User: How does a nanobody grip a surface where greasy helix side chains lie beside charged residues and an exposed strand edge?

Reply: It has to cover the hydrocarbon while giving partners to the polar groups it buries. The target here is a Flavobacterium polymerase beta nucleotidyltransferase domain-containing protein. All structures and effects discussed are computed predictions about the interface, not measurements.

User: Here is the target: MLSKSQLHIIIETLKPYHPKKIGLFGSVARNEENIESDIDILFSLHKPIGLFTLSKIHFELEEKLHRKVDLISENGLNKFIKEKVLKEVRYFYEN

And the starting nanobody, our first reference: EVQLVESGGGLVQPGGSLRLSCAASGFTVSSYLMAWFRQAPGKEREGVSGIYSSEGKTYYADSVKGRFTISSDNAKNTVYLQMNSLRPEDTAVYYCARLVITIYGGIIGYFRLYWGKGTLVTVSS

Backbone model:
């Protein structure tokens, strides 16, 4: 489980890109993480962002969270994978 | 464990040259999109160059095109950035990265980076 301050870091880092939804999945969402578990962040945006912008977001998140991060864009998932992820995700931001 | 170690940074005069190296371990560089990024003081980190050596593809930011050359030595598992005609605005910490991405419908889905610790390049007269 991430702390309220960690969730705030994620929200504020993504906020300039106008996210629709932000959620967690994987071991953190299932409450099965250990202290070194990766943070799997699912997000959706109103418009897609490029590789360099994603790189900047990824770096900023890992720097601020001190944890390894996977970024997953809902818009870039095929239908099969999307449905599987959506069953597991725990959203903490919706606009 | 994935590790990336940059070297070759230093102080150089405008118009000079440097070659950066990125020694990789824990994976084979030829199997991944490898890139150089840089971050100047007070600036956002930006992409510089990329190489996907198994496909023979290279990429350059407009600001460095014609001056910088990315390459790899797959036998040494090392990526290089040859920087020529250096300018003061090239001053930055340069980072090597391994990119893991998926694309579906022209949109990046999965995204993860592995970063090195960086090497400082200072271009000053």
């Amino acid at each position: 489980m991430l702390s309220k301050s960690q969730l705030h870091i994620i929200i504020e880092t993504l906020k300039p890109y106008h996210p629709k939804k932000i959620g967690l999945f994987g071991s953190v969402a299932r409450n099965e993480e250990n202290i070194e578990s990766d943070i799997d962040i699912l997000f959706s945006l109103h418009k897609p962002i490029g590789l360099f912008t994603l790189s900047k977001i990824h770096f900023e998140l890992e720097e601020k969270l001190h944890r390894k991060v996977d970024l997953i864009s809902e818009n870039g998932l095929n239908k099969f994978i999307k449905e599987k992820v959506l069953k597991e995700v725990r959203y903490f931001y919706e606009n | 464990e994935v590790q990336l170690v940059e070297s070759g940074g230093g102080l150089v005069q405008p118009g000079g040259s440097l070659r950066l190296s990125c020694a990789a371990s824990g994976f084979t560089v030829s199997s991944y999109l490898m890139a150089w990024f840089r971050q100047a003081p007070g600036k956002e980190r930006e992409g510089v160059s990329g190489i996907y050596s198994s496909e023979g593809k290279t990429y350059y930011a407009d600001s460095v095109k014609g001056r910088f050359t990315i390459s790899s030595d797959n036998a040494k598992n090392t990526v290089y950035l040859q920087m020529n005609s250096l300018r003061p605005e090239d001053t930055a910490v340069y980072y090597c990265a391994r990119l893991v991405i998926t694309i579906y419908g022209g949109i990046i889905g999965y995204f993860r980076l592995y970063w090195g610790k960086g090497t400082l390049v200072t271009v000053s007269s």

Numbering is sequential along each chain, not by an antibody scheme. Mutated positions are the nanobody's, and the residues they contact are the target's.

What about G to M at position 50 and I to E at position 107? G50 has no steady contact, while I107 lies against P48, N75 and G76.

Reply: This candidate is expected to be a stronger binder and becomes the reference. M50 reaches L51 and F52, while E107 keeps only N75. Covering those hydrophobic helix residues plausibly helps, though neither mutation is tested alone.

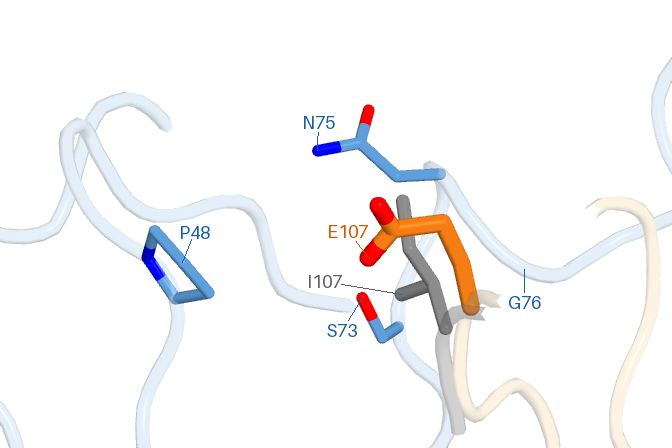
I to E at position 107 near P48, S73, N75 and G76, with the old side chain gray, the new orange and the target blue. Only one of the repeated predictions is pictured each time, with dashes for its possible hydrogen bonds; the description keeps to bonds found in a majority of the models.

User: Next come M to Y at position 50, L to H at position 99 and L to V at position 113. M50 covers L51 and F52, L99 grazes S55, and L113 meets S55 and H58.

Reply: Together they are predicted to be helpful, and all carry forward. Y50 and V113 keep those partners, while H99 touches L51 and hydrogen-bonds to S55. The nanobody's L33 and Y59 also reach L51 and F52 respectively, suggesting a better-enclosed patch.

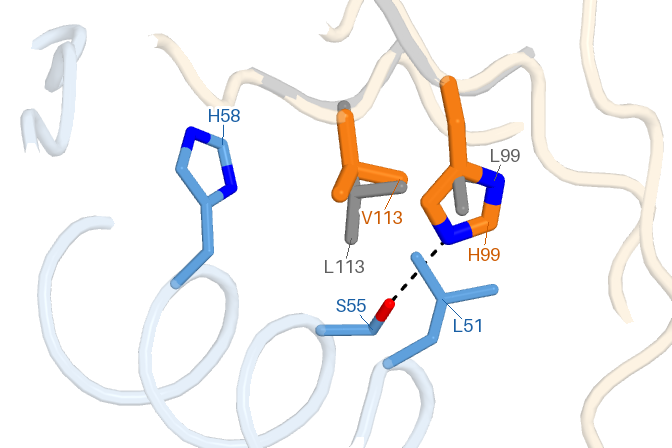
L to V at position 113 and L to H at position 99, beside L51, S55 and H58.

User: Try L to M at position 33, H to N at position 99, Y to E at position 104 and R to Y at position 112. L33 and H99 touch L51, Y104 rests on L77 and N78, and R112 forms salt bridges with D38 and D70.

Reply: A far weaker binder is expected. No reliable binding geometry emerges, so the cause is unclear.

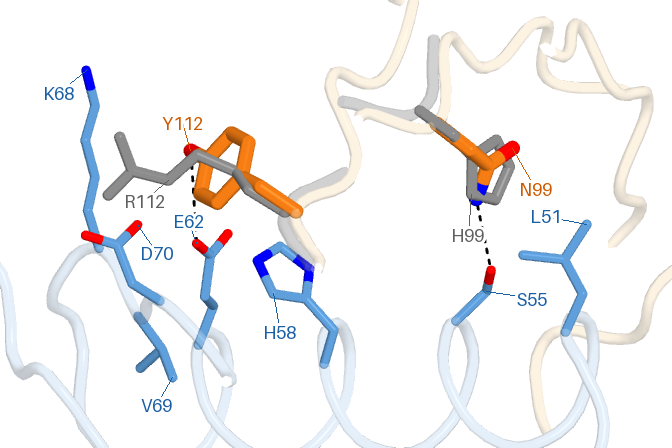
R to Y at position 112 and H to N at position 99, with S55, H58 and D70.

User: And Y to D at position 50, F to Y at position 111 and R to P at position 112? Y50 covers L51 and F52, and R112 pairs with D38 and D70. F111 sits among L51, L54, S55, H58 and L71.

Reply: The set is predicted to be very harmful, leaving the pose uncertain. Charge or a hydroxyl may suit those greasy sites poorly, and proline could distort the loop.

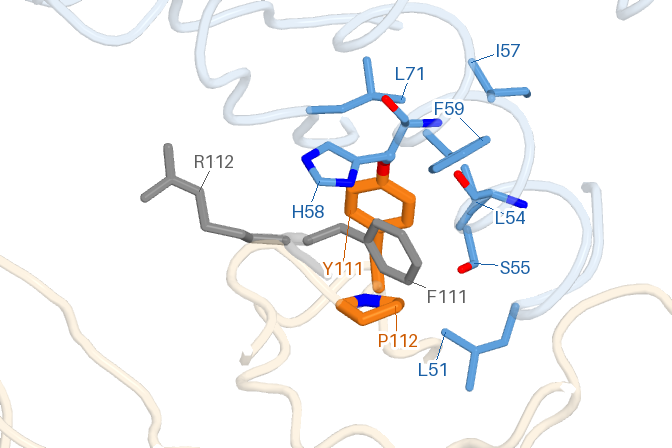
F to Y at position 111 and R to P at position 112, near L54, H58 and L71.

User: Consider Y to G at position 50, Y to N at position 59, Y to L at position 110 and F to R at position 111. Y50 and Y59 flank F52, Y110 hydrogen-bonds to D70 and touches I72, and F111 occupies the pocket by L54.

Reply: This is expected to be a much weaker binder, with no dependable placement. Four rings disappear, and burying arginine among leucines is probably costly.

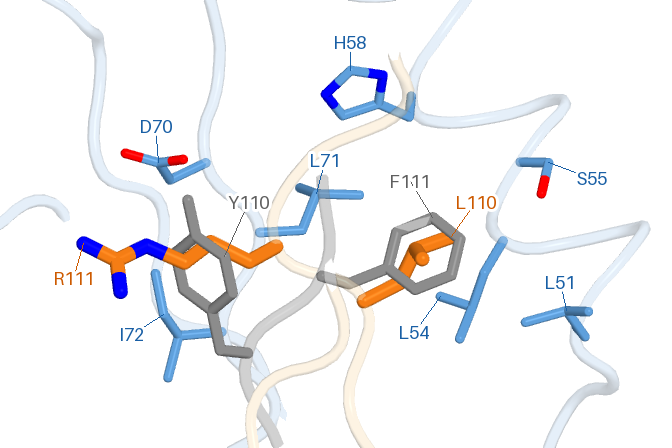
F to R at position 111 and Y to L at position 110, overlaid on the earlier pose near L54, D70 and I72.

User: What of Y to T at position 59, Y to F at position 104, G to L at position 109 and R to S at position 112? Y59 touches F52, Y104 touches L77 and N78, G109 pairs backbones with S73, and R112 bridges D38 and D70.

Reply: These are predicted to be severely harmful. L109 adds G76, L77 and I81, but T59 loses F52, F104 loses L77, and S112 trades its salt bridges for a hydrogen bond to D70. The losses apparently outweigh the added packing.

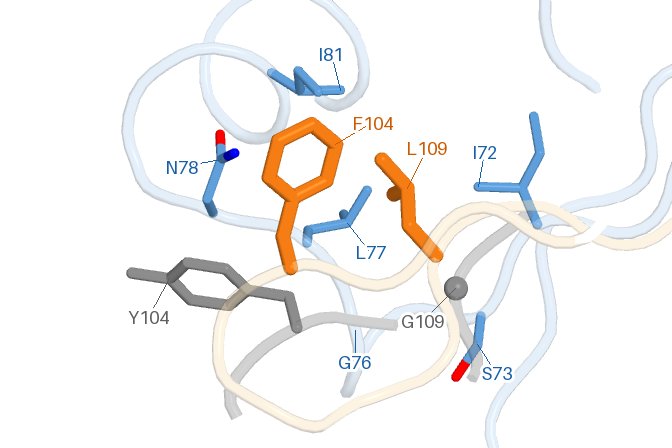
G to L at position 109 and Y to F at position 104, beside G76, L77 and N78.

User: Take Y to I at position 59, Y to F at position 104, Y to L at position 110 and F to Q at position 111. Their present partners include F52, L77, D70 and L54 respectively.

Reply: Expect a far weaker binder. The model cannot place it confidently, perhaps partly because glutamine brings an amide into a largely hydrophobic pocket.

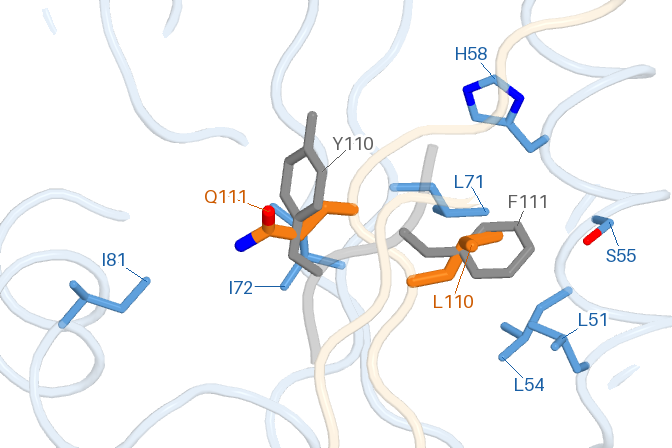
F to Q at position 111 and Y to L at position 110, near L54, L71 and I72.

User: How about E to H at position 107 and R to Y at position 112? E107 touches N75, and R112 bridges D38 and D70.

Reply: The pair is predicted to be harmless, but without a clear gain the reference stays. H107 keeps N75. Y112 lies along H58, E62, K68, V69 and D70 and hydrogen-bonds to E62, which may compensate for the lost salt bridges.

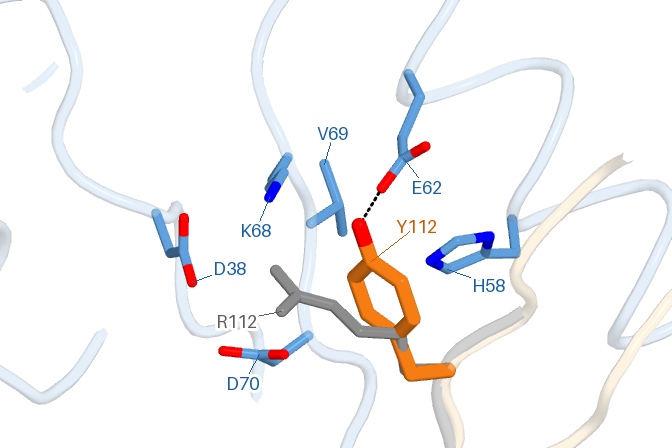
R to Y at position 112, among D38, E62, K68 and D70.

User: Suppose R to Y at position 112 comes with Y to I at position 50 and G to Q at position 109. Besides R112's salt bridges, that involves Y50's hold on L51 and F52 and G109's backbone bond with S73.

Reply: That candidate is expected to be a weaker binder. Y112 again bonds to E62, I50 loses L51, and Q109 reaches G76 and N78, while the nanobody's I108 leaves L54. Since Y112 was tolerated before, suspicion falls on the other two.

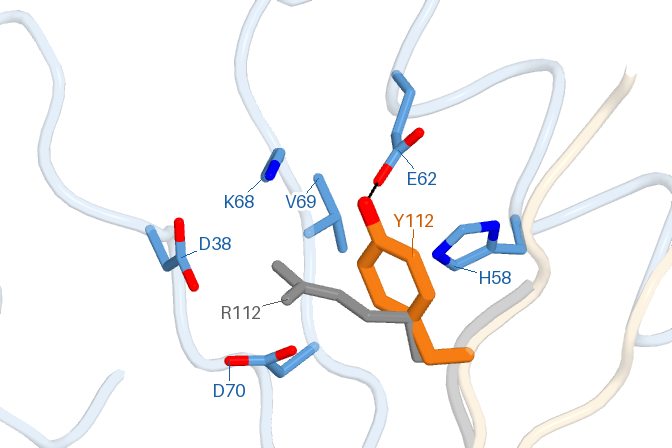
R to Y at position 112, near H58, E62, K68 and V69.

User: And Y to A at position 59 with Y to D at position 104? Y59 touches F52, and Y104 touches L77 and N78.

Reply: The combination is predicted to be harmful. A59 loses steady contact and D104 keeps only N78, probably leaving F52 and L77 less covered.

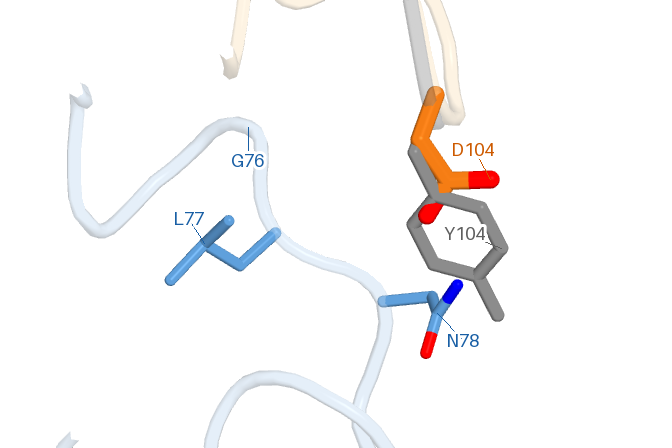
Y to D at position 104, beside G76, L77 and N78.

User: What about Y to T at position 104, which rests on L77 and N78, and F to G at position 111, in the pocket by L54?

Reply: A much weaker binder is expected, with no trustworthy pose. Glycine would empty the pocket and loosen the backbone that pairs with L71.

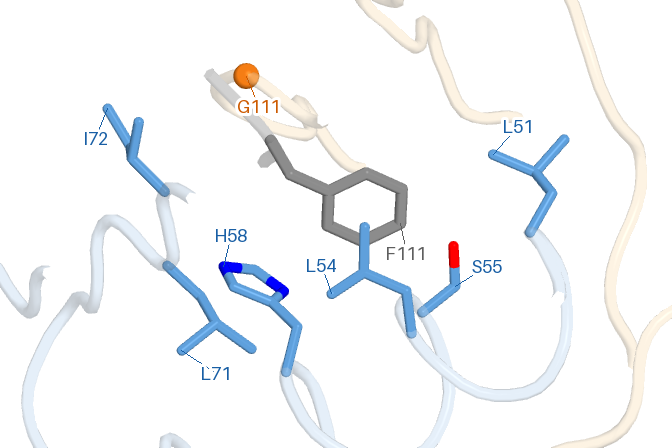
F to G at position 111, near L51, L54, H58 and L71.

User: Now take L to Y at position 33, I to M at position 108, R to S at position 112 and V to L at position 113. L33 touches L51, I108 touches L54, R112 bridges D38 and D70, and V113 meets S55 and H58.

Reply: They are predicted to be very harmful, and the geometry is unresolved. Serine can supply neither arginine's charge nor tyrosine's surface, but blame cannot be assigned.

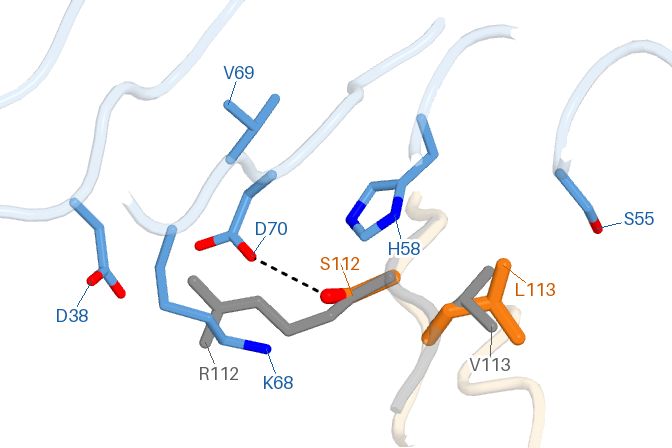
R to S at position 112 and V to L at position 113, near D38, H58 and D70.

User: Then Y to N at position 50, H to L at position 99 and F to N at position 111? All three currently touch L51.

Reply: This one is expected to be a far weaker binder, lacking a credible pose. Two small amides likely make poor cover for a hydrophobic helix face.

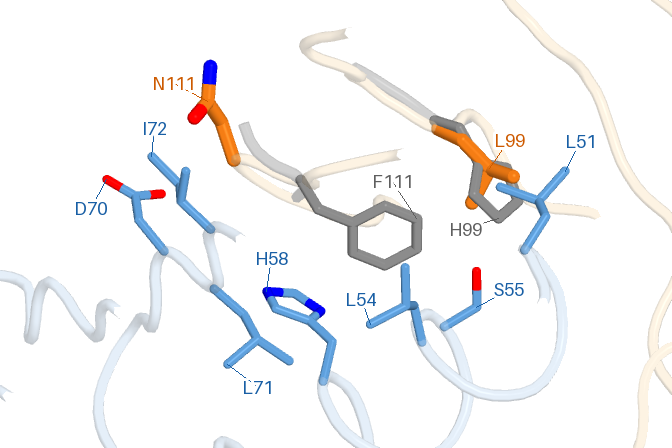
F to N at position 111 and H to L at position 99, near L51, L54 and S55.

User: Consider T to I at position 58, H to I at position 99, T to S at position 102 and F to L at position 111. Neither threonine has steady contacts, H99 meets L51 and S55, and F111 fills its pocket.

Reply: The result is expected to be a stronger binder and becomes the reference. I99 keeps L51 without the S55 bond. L111 keeps L54, H58 and the backbone bond with L71, so the pocket seems not to require a ring. The nanobody's I58 and S102 make no steady contact, and V113 gains a backbone hydrogen bond to the target's H58. The contacts do not fully explain the improvement.

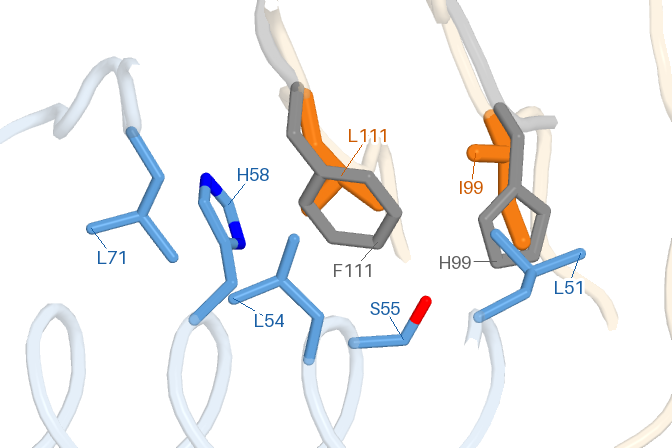
F to L at position 111 and H to I at position 99, beside L51, L54 and H58.

User: What of Y to G at position 50, Y to D at position 52, I to L at position 99 and Y to N at position 104? Y50 covers L51 and F52, Y52 has no steady partner, I99 touches L51, and Y104 touches L77 and N78.

Reply: These are predicted to be harmful. L99 keeps L51 and N104 adds a hydrogen bond to L77's backbone, but G50 only brushes F52. The nanobody's L33 and Y59 also lose contact, suggesting that the hydrophobic cluster loosens.

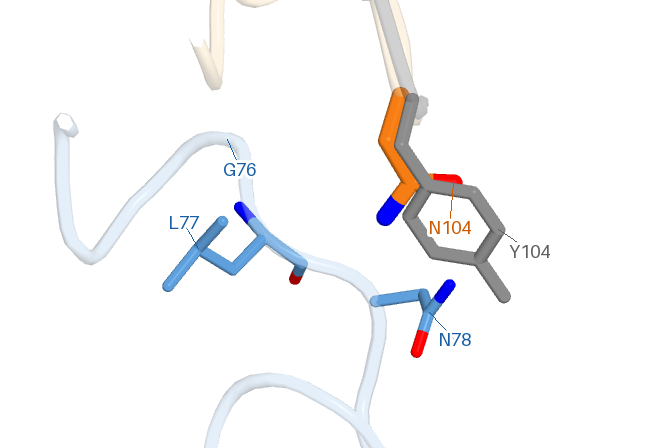
Y to N at position 104, beside G76, L77 and N78.

User: And E to R at position 107, I to T at position 108, G to A at position 109 and Y to W at position 110? E107 skims P48, N75 and G76, I108 covers L51 and L54, G109 bonds to S73, and Y110 bonds to D70.

Reply: A far weaker binder is expected. R107 stays peripheral and A109 adds G76, but T108 loses L51 and W110 loses the D70 hydrogen bond. Either loss could matter.

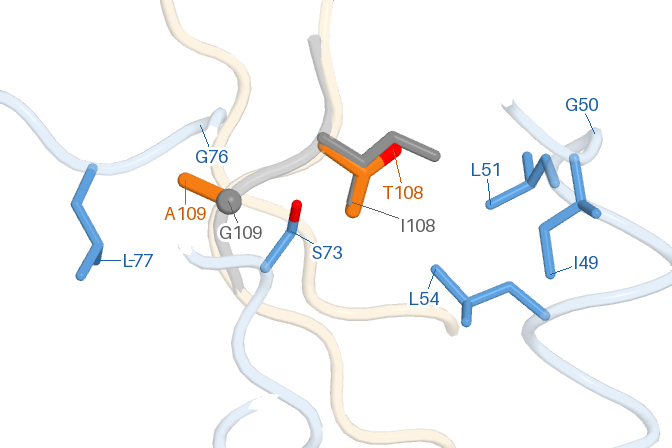
G to A at position 109 and I to T at position 108, near L51, L54, S73 and G76.

User: Which design comes out best, and what does this target want?

Reply: The reference that introduced L111, expected to be a far stronger binder than the start: EVQLVESGGGLVQPGGSLRLSCAASGFTVSSYLMAWFRQAPGKEREGVSYIYSSEGKIYYADSVKGRFTISSDNAKNTVYLQMNSLRPEDTAVYYCARIVISIYGGEIGYLRVYWGKGTLVTVSS

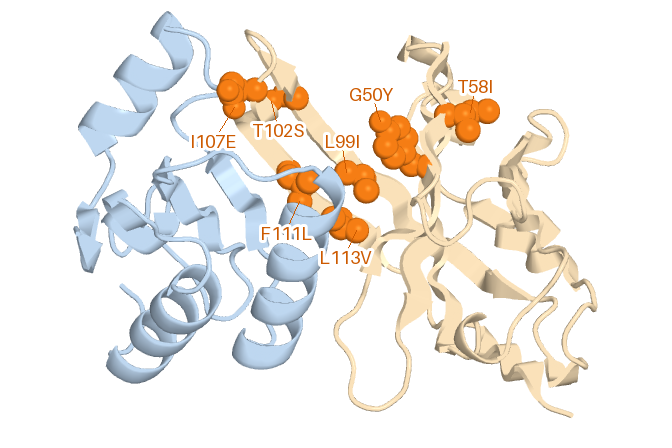
The final complex, with the target pale blue, the nanobody pale orange and side chains differing from the start as orange spheres.

The predictions favor hydrophobic cover for the target's L51, F52 and L54, supplied by the nanobody's L33, Y50, Y59, I99, I108 and L111. Its framework residues F37, E44, R45 and W115, never varied, hold the same helix.

Along the target's strand, they favor backbone pairing from the nanobody's G109 and L111, tyrosine at 110 for D70, and arginine at 112 for D38 and D70, though tyrosine can serve there. They also favor keeping Y104 against the target's L77.

Polar residues or glycine at 111, small residues at 50 or 59, and side chains at 109 look best avoided, although each was tried only alongside other mutations.